The surface this antibody covers belongs to a nuclear transport factor 2 family protein from Deferribacterales. It spans helices and strands, with aromatic and aliphatic side chains lying among charged ones.

Target sequence, which may be one domain of the protein: MMTPKQIIEHRARLYTEKNGGGVYDLYSENSDLKRFFTDIESFCVRFSEITGESSHAGLNIVKELVKGKLAEVTFIEYFSKEDKILSFFSRSRLILEEGRWRILREEREMSIK

Starting antibody Fv: VH: QVQLVQSGAEVKKPGSSVKVSCKASGGTFKDAIYSWVRQAPGQGLEWMGWIFDYNGNTNYAQKFQGRVIITADESSNTAYMELNSLKSEDTAVYYCAKNDNDDFGILFAISVGAKEIWGQGTMVTVSS VL: DIVLTQTPLSLPVSLGDQASISCRSSQSLLESLGDTDLHWYLQKPGQSPKLLIYKVSKRASGVPDRFSGSGSGTDFTLKISRVEAEDLGVYFCSQLGEGAMMTFGAGTKLELK

The two are predicted to dock like this:
Amino acid sequence: MMTPKQIIEHRARLYTEKNGGGVYDLYSENSDLKRFFTDIESFCVRFSEITGESSHAGLNIVKELVKGKLAEVTFIEYFSKEDKILSFFSRSRLILEEGRWRILREEREMSIK
Amino acid sequence: QVQLVQSGAEVKKPGSSVKVSCKASGGTFKDAIYSWVRQAPGQGLEWMGWIFDYNGNTNYAQKFQGRVIITADESSNTAYMELNSLKSEDTAVYYCAKNDNDDFGILFAISVGAKEIWGQGTMVTVSS
Amino acid sequence: DIVLTQTPLSLPVSLGDQASISCRSSQSLLESLGDTDLHWYLQKPGQSPKLLIYKVSKRASGVPDRFSGSGSGTDFTLKISRVEAEDLGVYFCSQLGEGAMMTFGAGTKLELK
Repeated sequence: MMTPKQIIEHRARLYTEKNGGGVYDLYSENSDLKRFFTDIESFCVRFSEITGESSHAGLNIVKELVKGKLAEVTFIEYFSKEDKILSFFSRSRLILEEGRWRILREEREMSIK
Repeated sequence: QVQLVQSGAEVKKPGSSVKVSCKASGGTFKDAIYSWVRQAPGQGLEWMGWIFDYNGNTNYAQKFQGRVIITADESSNTAYMELNSLKSEDTAVYYCAKNDNDDFGILFAISVGAKEIWGQGTMVTVSS
Repeated sequence: DIVLTQTPLSLPVSLGDQASISCRSSQSLLESLGDTDLHWYLQKPGQSPKLLIYKVSKRASGVPDRFSGSGSGTDFTLKISRVEAEDLGVYFCSQLGEGAMMTFGAGTKLELK
């Protein structure tokens, strides 16, 4: 239904809405995130703490690549914290599971302006 | 600057247990991963497991499952590794490593990066 | 489970030589952007390991540019363009696998002839 690119765009919107449960549900059961946070309530508590200190400030999709049931989205994401804009160059790998793209593993590094 | 200071060397008998501590000093960080890696004399590195400091979730190498317990105490900035039912083959230097996570973009993409810090190592000798 | 095979296990050199160390994975590493979770560590005598190269080719902070990493799929290489005395020690490749589990190669000892 949603494309890999649309999943990343939806995550940005859920982040802006401070919807931690919605964010958690975008991830595969085999994702790194769900290995660190094995239950949705624990994740939502941490998500609420972080979104109380920072705001999502923008998203720029750079590339989308789809290979069968695997996909990769490369993007730049911006956050506002303490009146500073931080930017991250990010790569998300997604897997198609039961008709839905779900995030499996992510990498990022802070971009220097 | 954060430093990891481990507890001192230990000599243990077979069948006993050891608990090694790893204290982070020079700062307090949330969302840290503490990993434990050992090195038998003259041998390579062997990963044992990690703990996610924020919530205490762990992941252990299959070889150590059932014998290793990794814990963390956020209030003291200290991680612990306990290895039970010691054998002579467990004689090794035990290292802790910490990944400082001071970025929060997608929040929870924890990966090996340039800010990895290692403790000095703790020699554990298991002999009769 | 992934096995990392390093060759050679011992590499005698003279100072100023070029050195090349190989790491081969028993399975294809997950690869989508040319970066992988394959890393290189240097352990100098009497010291704990230190991260040298991360994600195949990225130098850790303070690592001189005579060190370079390359590779993809199952075959990876660390090169030192001109060996210096402080470069002597044991080099380990490592991979971050499922569940953020680490695997290490057996090591390559870089030593003087």

All structures and binding effects are computed in silico rather than measured. Antibody residues are marked HC for the heavy chain or LC for the light chain, and unmarked residues belong to the target. Numbering is sequential along each chain and follows no antibody scheme. Each variant is made from the best design so far and compared with it.

Q: What happens when LC E98L turns an acidic side chain in CDR-L3 into a hydrophobic one?

A: Predicted affinity is higher. LC Glu98 only grazes the target's Arg35 and Arg105, and LC Leu98 is similarly marginal against Leu104 and Arg105. Elsewhere, HC Ala109 loses its contact with Glu106. A leucine may suit the neighbourhood of Leu104, but such light contacts do not really explain the gain. The replacement is carried forward.

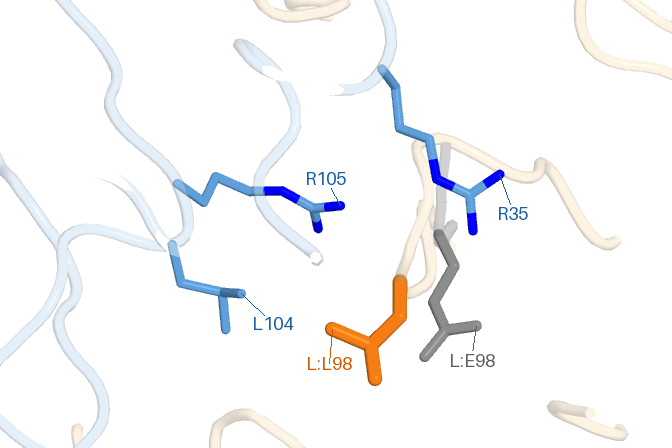
LC E98L is shown with the old side chain in gray, the new one in orange, and target residues Arg35, Leu104 and Arg105 in blue. Each close-up shows one of several predicted models, with close polar atoms joined by dashes; some don't hold up in repeat predictions, and the text doesn't count them.

Q: HC F52Y adds a hydroxyl to an aromatic ring in CDR-H2. How does the design respond?

A: The replacement is predicted to be neutral. Either ring lies against Phe36 and Phe37, which suggests that the hydroxyl adds little. HC Asn59 gains a hydrogen bond to Arg35 and HC Ala109 regains Glu106, without a net benefit. HC Phe52 stays.

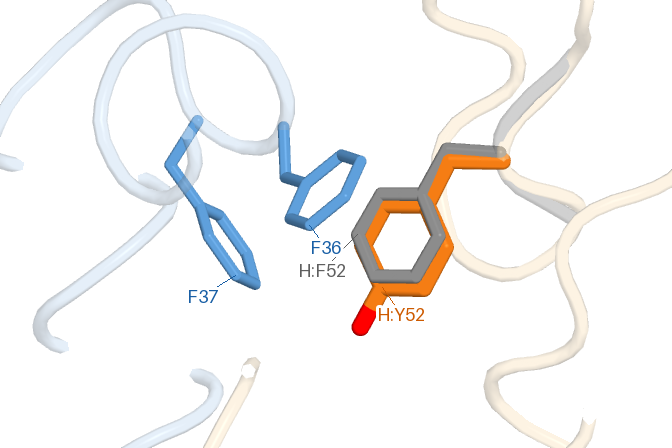
HC F52Y is shown beside target residues Phe36 and Phe37.

Q: What does HC N99R do by placing a long, positive side chain in CDR-H3?

A: The modelled interaction gets stronger. Neither asparagine nor arginine keeps a steady contact with the target, but the antibody shifts its pose. HC Asp103 forms a salt bridge with Arg108, and the backbone of HC Ile106 hydrogen-bonds to Tyr15. HC Phe104 leaves Leu86 and Phe88 for Phe36, which HC Ile110 releases. The benefit therefore seems indirect, perhaps arising from a change in how the loop sits. The arginine is kept.

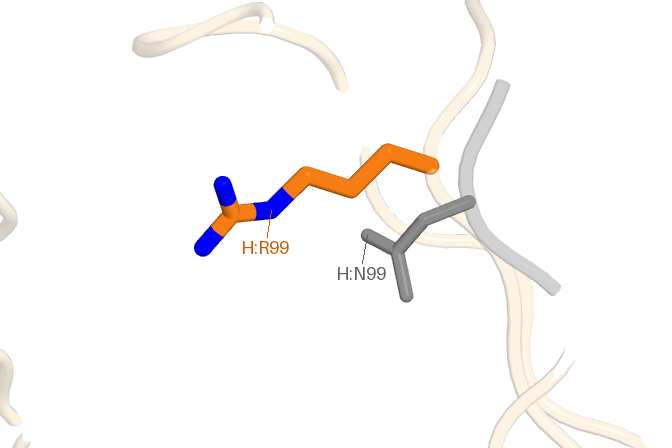
HC N99R is shown with no target residue near enough to be drawn.

Q: LC A100F exchanges a methyl group in CDR-L3 for a large aromatic side chain. What is the effect?

A: Predicted affinity is about the same. Both side chains touch Phe36, so the ring finds no new partner. In CDR-L1, LC Ser32 gains packing on Arg93 and LC Leu33 trades Leu104 for Leu65 and Val66, while hydrogen bonds to Arg93 from LC Thr36 and the LC Leu33 backbone disappear. These changes may cancel out. LC Ala100 is retained.

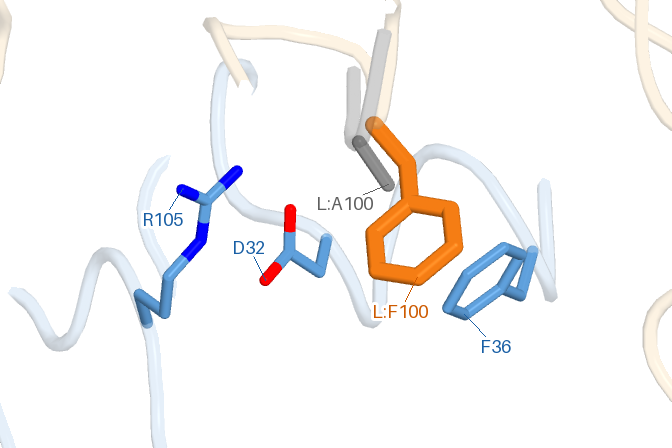
LC A100F is shown with target residues Asp32, Phe36 and Arg105.

Q: How does LC L96W, which puts an indole ring into CDR-L3, fare?

A: This variant is predicted to bind much more weakly. LC Leu96 rests against Arg105 and hydrogen-bonds to it through the backbone, whereas tryptophan has no lasting target contact. CDR-H3 changes too. Arg108 loses its salt bridge with HC Asp103 and its backbone bond with HC Ile110, and HC Ser111 leaves Met110. New contacts of HC Ala109 with Arg108 and HC Ile110 with Phe36 do not compensate. The indole is probably too bulky here, and leucine stays.

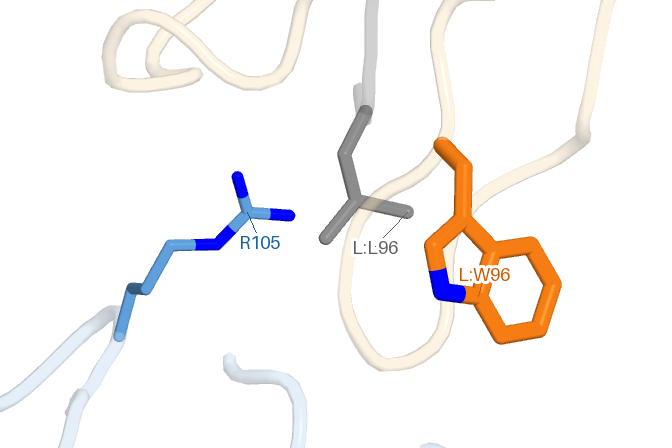
LC L96W is shown next to target residue Arg105.

Q: HC L107I moves the branch point of a CDR-H3 side chain without changing its size. What follows?

A: The replacement is predicted to be beneficial. HC Leu107 contacts Phe79 and Phe88 and makes a backbone hydrogen bond to Arg11. Isoleucine gives up that bond, keeps the aromatic partners and also reaches Arg108. HC Ala109 now meets Arg108 and LC Leu98 settles against Leu104, although HC Phe108 loses Phe47, LC Leu33 loses Leu104 and LC Thr36 loses its bond to Arg93. Branching nearer the backbone may fit these target strands better. Isoleucine is carried forward.

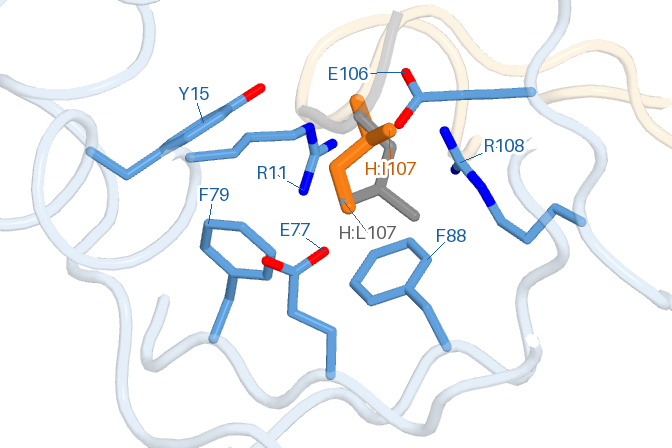
HC L107I is shown among target residues including Arg11, Phe79, Phe88 and Arg108.

Q: What if LC L98V shortens the leucine introduced earlier in CDR-L3?

A: Predicted affinity is far lower. LC Leu98 now packs against Leu104, but valine only brushes Asn30, Arg35 and Arg105. HC Ile107 comes away from Phe79 and Phe88, and HC Ile110 loses its backbone bond to Arg108, though HC Ile106 gains contact with that arginine. Since leucine outperforms both glutamate and valine, the position seems to need reach as well as nonpolar character. Leucine remains.

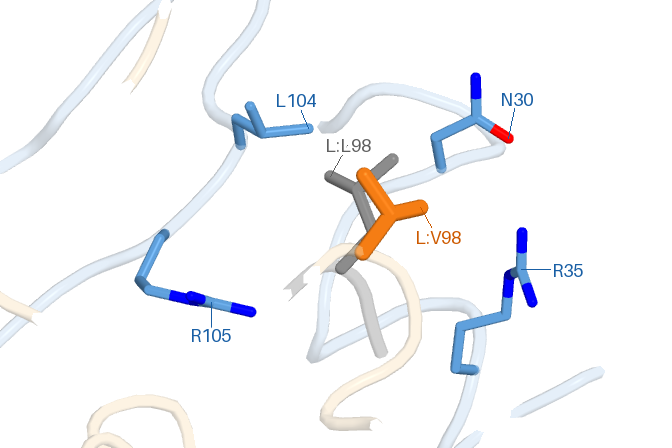
LC L98V is shown with target residues Asn30, Arg35, Leu104 and Arg105.

Q: LC Y54S swaps a framework tyrosine for a smaller hydroxyl-bearing residue. How does that play out?

A: The modelled interaction gets weaker. LC Tyr54 lies against Glu109 and hydrogen-bonds to Glu109 and Ser111 of the target. Serine does none of this, presumably because it is too short. HC Ile110 also trades its Arg105 contact and Arg108 backbone bond for Phe36, and HC Ser111 loses Met110. A framework residue can thus be part of the interface, and the tyrosine is kept.

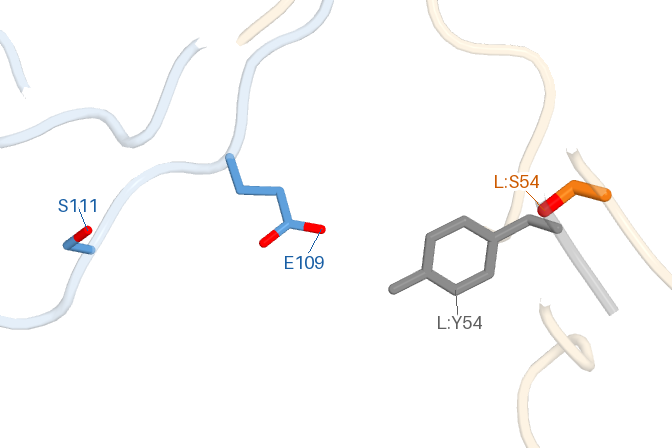
LC Y54S is shown beside target residues Glu109 and Ser111.

Q: What comes of HC I106Y, an aliphatic-to-aromatic replacement in CDR-H3?

A: It is predicted to be strongly deleterious. Tyrosine still touches Phe79 and Phe88, but the backbone hydrogen bond to Tyr15 is gone. Its neighbour HC Ile107 moves from those phenylalanines to Arg46 and Ile50, and HC Phe108 loses Ile50. The larger ring appears to keep its own place at its neighbours' expense. HC Ile106 stays.

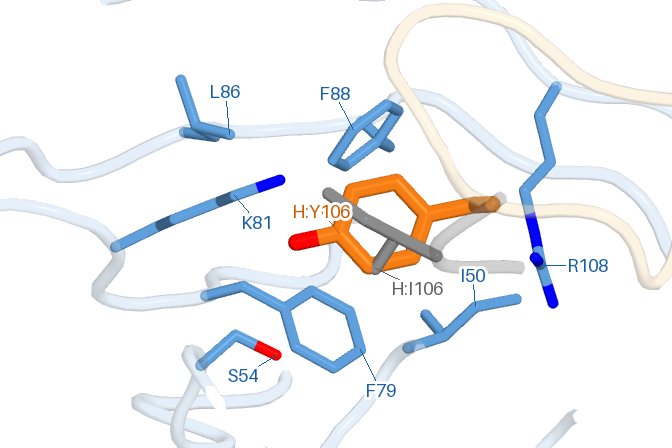
HC I106Y is shown among target residues including Ile50, Phe79, Phe88 and Arg108.

Q: HC I110V trims a single carbon from CDR-H3. What is the result?

A: The variant is predicted to bind more weakly. HC Ile110 contacts Asp32 and Arg105 while pairing its backbone with those of Glu106 and Arg108. Valine keeps Asp32 and the Glu106 bond, but exchanges Arg105 for Phe36 and drops the Arg108 bond. HC Ile107 also loses Phe79 and Phe88, and HC Phe108 loses Ile50. The longer side chain may help align the loop with the target strand, and it is retained.

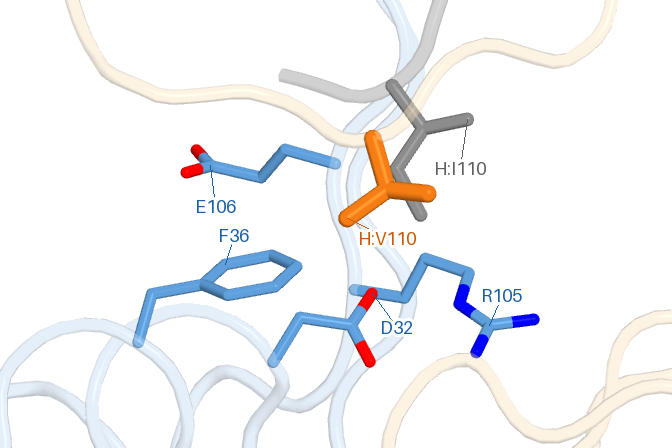
HC I110V is shown with target residues Asp32, Phe36, Arg105 and Glu106.

Q: How does the design take to LC L30F, which brings an aromatic ring into CDR-L1?

A: Predicted affinity is lower. LC Leu30 only skims Leu70, whereas phenylalanine packs against Arg93, Leu104 and Arg105. However, HC Ile107 parts from Phe79 and Phe88, and HC Ala109 from Glu107. The local gain seems to cost more valuable packing in CDR-H3, so leucine remains.

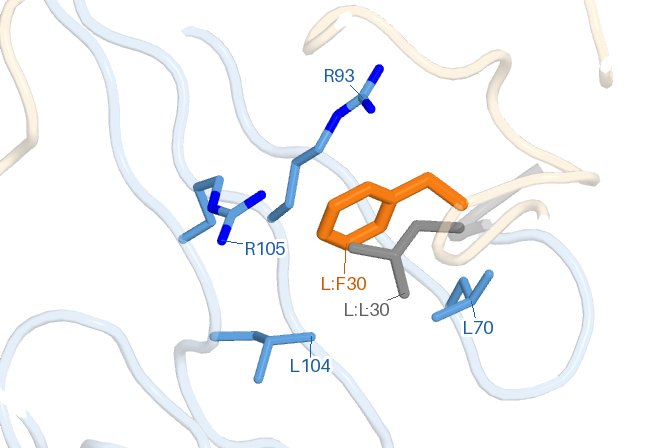
LC L30F is shown with target residues Leu70, Arg93, Leu104 and Arg105.

Q: HC A109D introduces a negative charge into CDR-H3. Which way does the prediction go?

A: The modelled interaction gets much weaker. HC Ala109 fits against Glu106, Glu107 and Arg108. Aspartate hydrogen-bonds to the Arg108 backbone but packs only against Glu107. HC Ile107 loses Phe79 and Phe88 and HC Phe108 loses Phe43, while HC Phe104 gains Ser54 and Phe79 and the HC Ile106 backbone bonds to Arg11. A larger, acidic group is probably a poor match for a site flanked by glutamates. Alanine is kept.

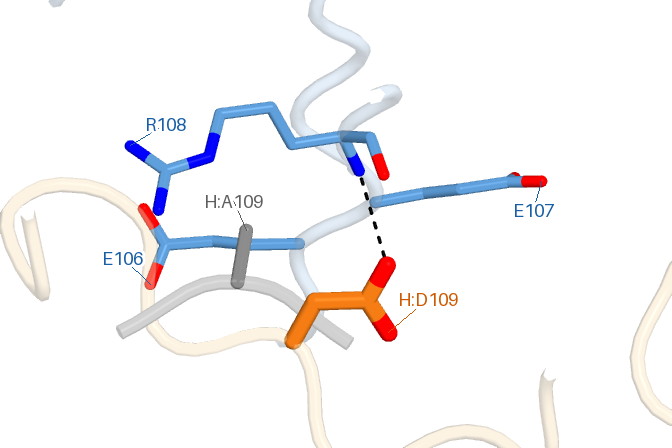
HC A109D is shown beside target residues Glu106, Glu107 and Arg108.

Q: What happens when HC N55V makes a polar CDR-H2 position nonpolar?

A: The replacement is predicted to be deleterious. HC Asn55 hydrogen-bonds to the backbone of Phe36, which a valine side chain cannot do. Valine leans on Phe37 instead, and HC Lys30 gains contact with Arg46. That packing is apparently worth less than the hydrogen bond, and asparagine stays.

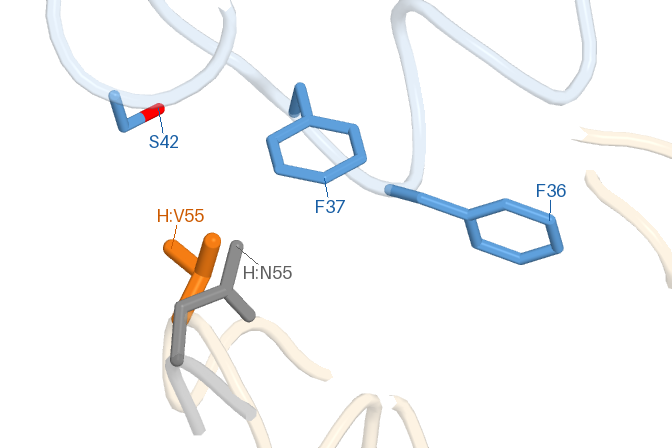
HC N55V is shown with target residues Phe36, Phe37 and Ser42.

Q: HC F52V revisits a CDR-H2 position with a small, branched side chain. How does it compare?

A: This variant is predicted to bind far more weakly. HC Phe52 spans Phe36 and Phe37, but valine reaches only Phe36. HC Ile106 and HC Ile107 lose Phe88 and HC Ala109 loses Arg108, while HC Asp31 gains packing on Arg46 and LC Ala100 on Phe36. Tyrosine is tolerated here and valine is not, so a broad aromatic ring is probably what matters. Phenylalanine is retained.

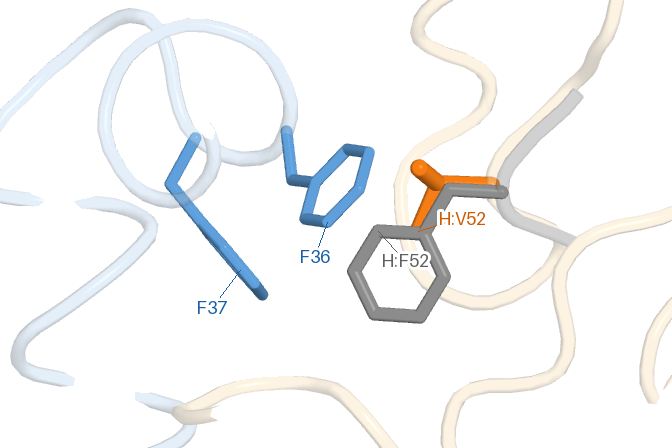
HC F52V is shown next to target residues Phe36 and Phe37.

Q: What does HC N57D do by converting a CDR-H2 amide into a carboxylate of similar shape?

A: Predicted affinity is much lower. HC Asn57 hydrogen-bonds to the Phe36 backbone, whereas aspartate bonds to Thr38. A likely reason is that asparagine can donate a hydrogen bond to a backbone carbonyl and charged aspartate cannot. Farther away, HC Ile110 loses Arg105 and its backbone bond to Arg108, and HC Ser111 loses Met110, though HC Ile110 and LC Ala100 pick up Phe36. Asparagine remains.

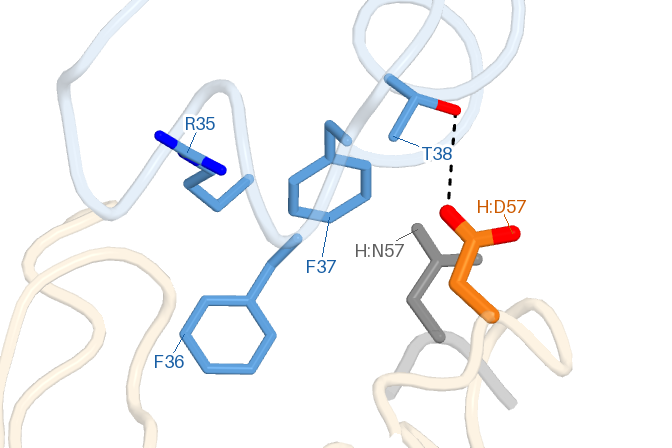
HC N57D is shown with target residues Arg35, Phe36, Phe37 and Thr38.

The best design overall is LC E98L + HC N99R + HC L107I. It is predicted to bind much more tightly than the starting antibody, and its interface is modelled with confidence.

Final sequence: VH: QVQLVQSGAEVKKPGSSVKVSCKASGGTFKDAIYSWVRQAPGQGLEWMGWIFDYNGNTNYAQKFQGRVIITADESSNTAYMELNSLKSEDTAVYYCAKRDNDDFGIIFAISVGAKEIWGQGTMVTVSS VL: DIVLTQTPLSLPVSLGDQASISCRSSQSLLESLGDTDLHWYLQKPGQSPKLLIYKVSKRASGVPDRFSGSGSGTDFTLKISRVEAEDLGVYFCSQLGLGAMMTFGAGTKLELK

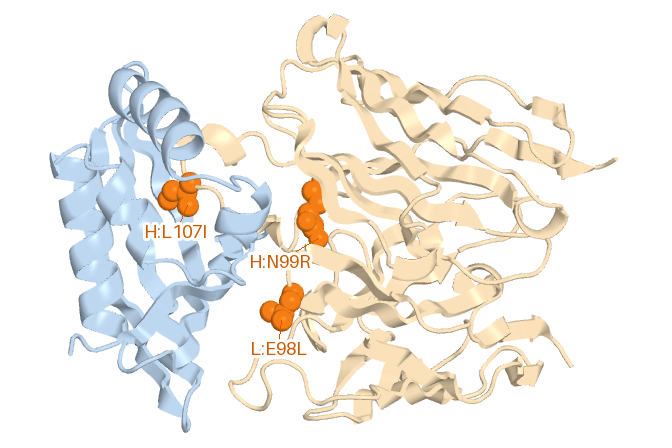
The whole final complex is shown with the target in pale blue, the antibody in pale orange and the side chains that differ from the start as orange spheres.

Against this target, the predictions favor a largely hydrophobic CDR-H3 that also pairs with the target's backbone. Isoleucines at HC 106 and HC 107 cover Phe79 and Phe88, while HC Phe108 sits among Leu33, Phe37, Phe43, Arg46 and Ile50. A small HC Ala109 and a full-length HC Ile110 lie along the stretch from Glu106 to Met110, where HC Ile110 and HC Val112 make backbone hydrogen bonds. Arginine is favored over asparagine at HC 99, apparently through an indirect effect.

Around Phe36 and Phe37, the predictions favor an aromatic ring at HC 52 and asparagines at HC 55 and HC 57 to bond with the target backbone. On the light chain, they favor leucine at LC 96 against Arg105, leucine at LC 98 against Leu104, and tyrosine at LC 54 reaching Glu109 and Ser111.

They disfavor acids at HC 57 and HC 109, bulky rings at LC 30, LC 96 and HC 106, and shorter side chains at HC 52, HC 110, LC 54 and LC 98. Many of the variants with lower predicted affinity lose the packing of HC Ile107 on Phe79 and Phe88 or the backbone bond from HC Ile110 to Arg108, so any new contact is best weighed against what it disturbs there.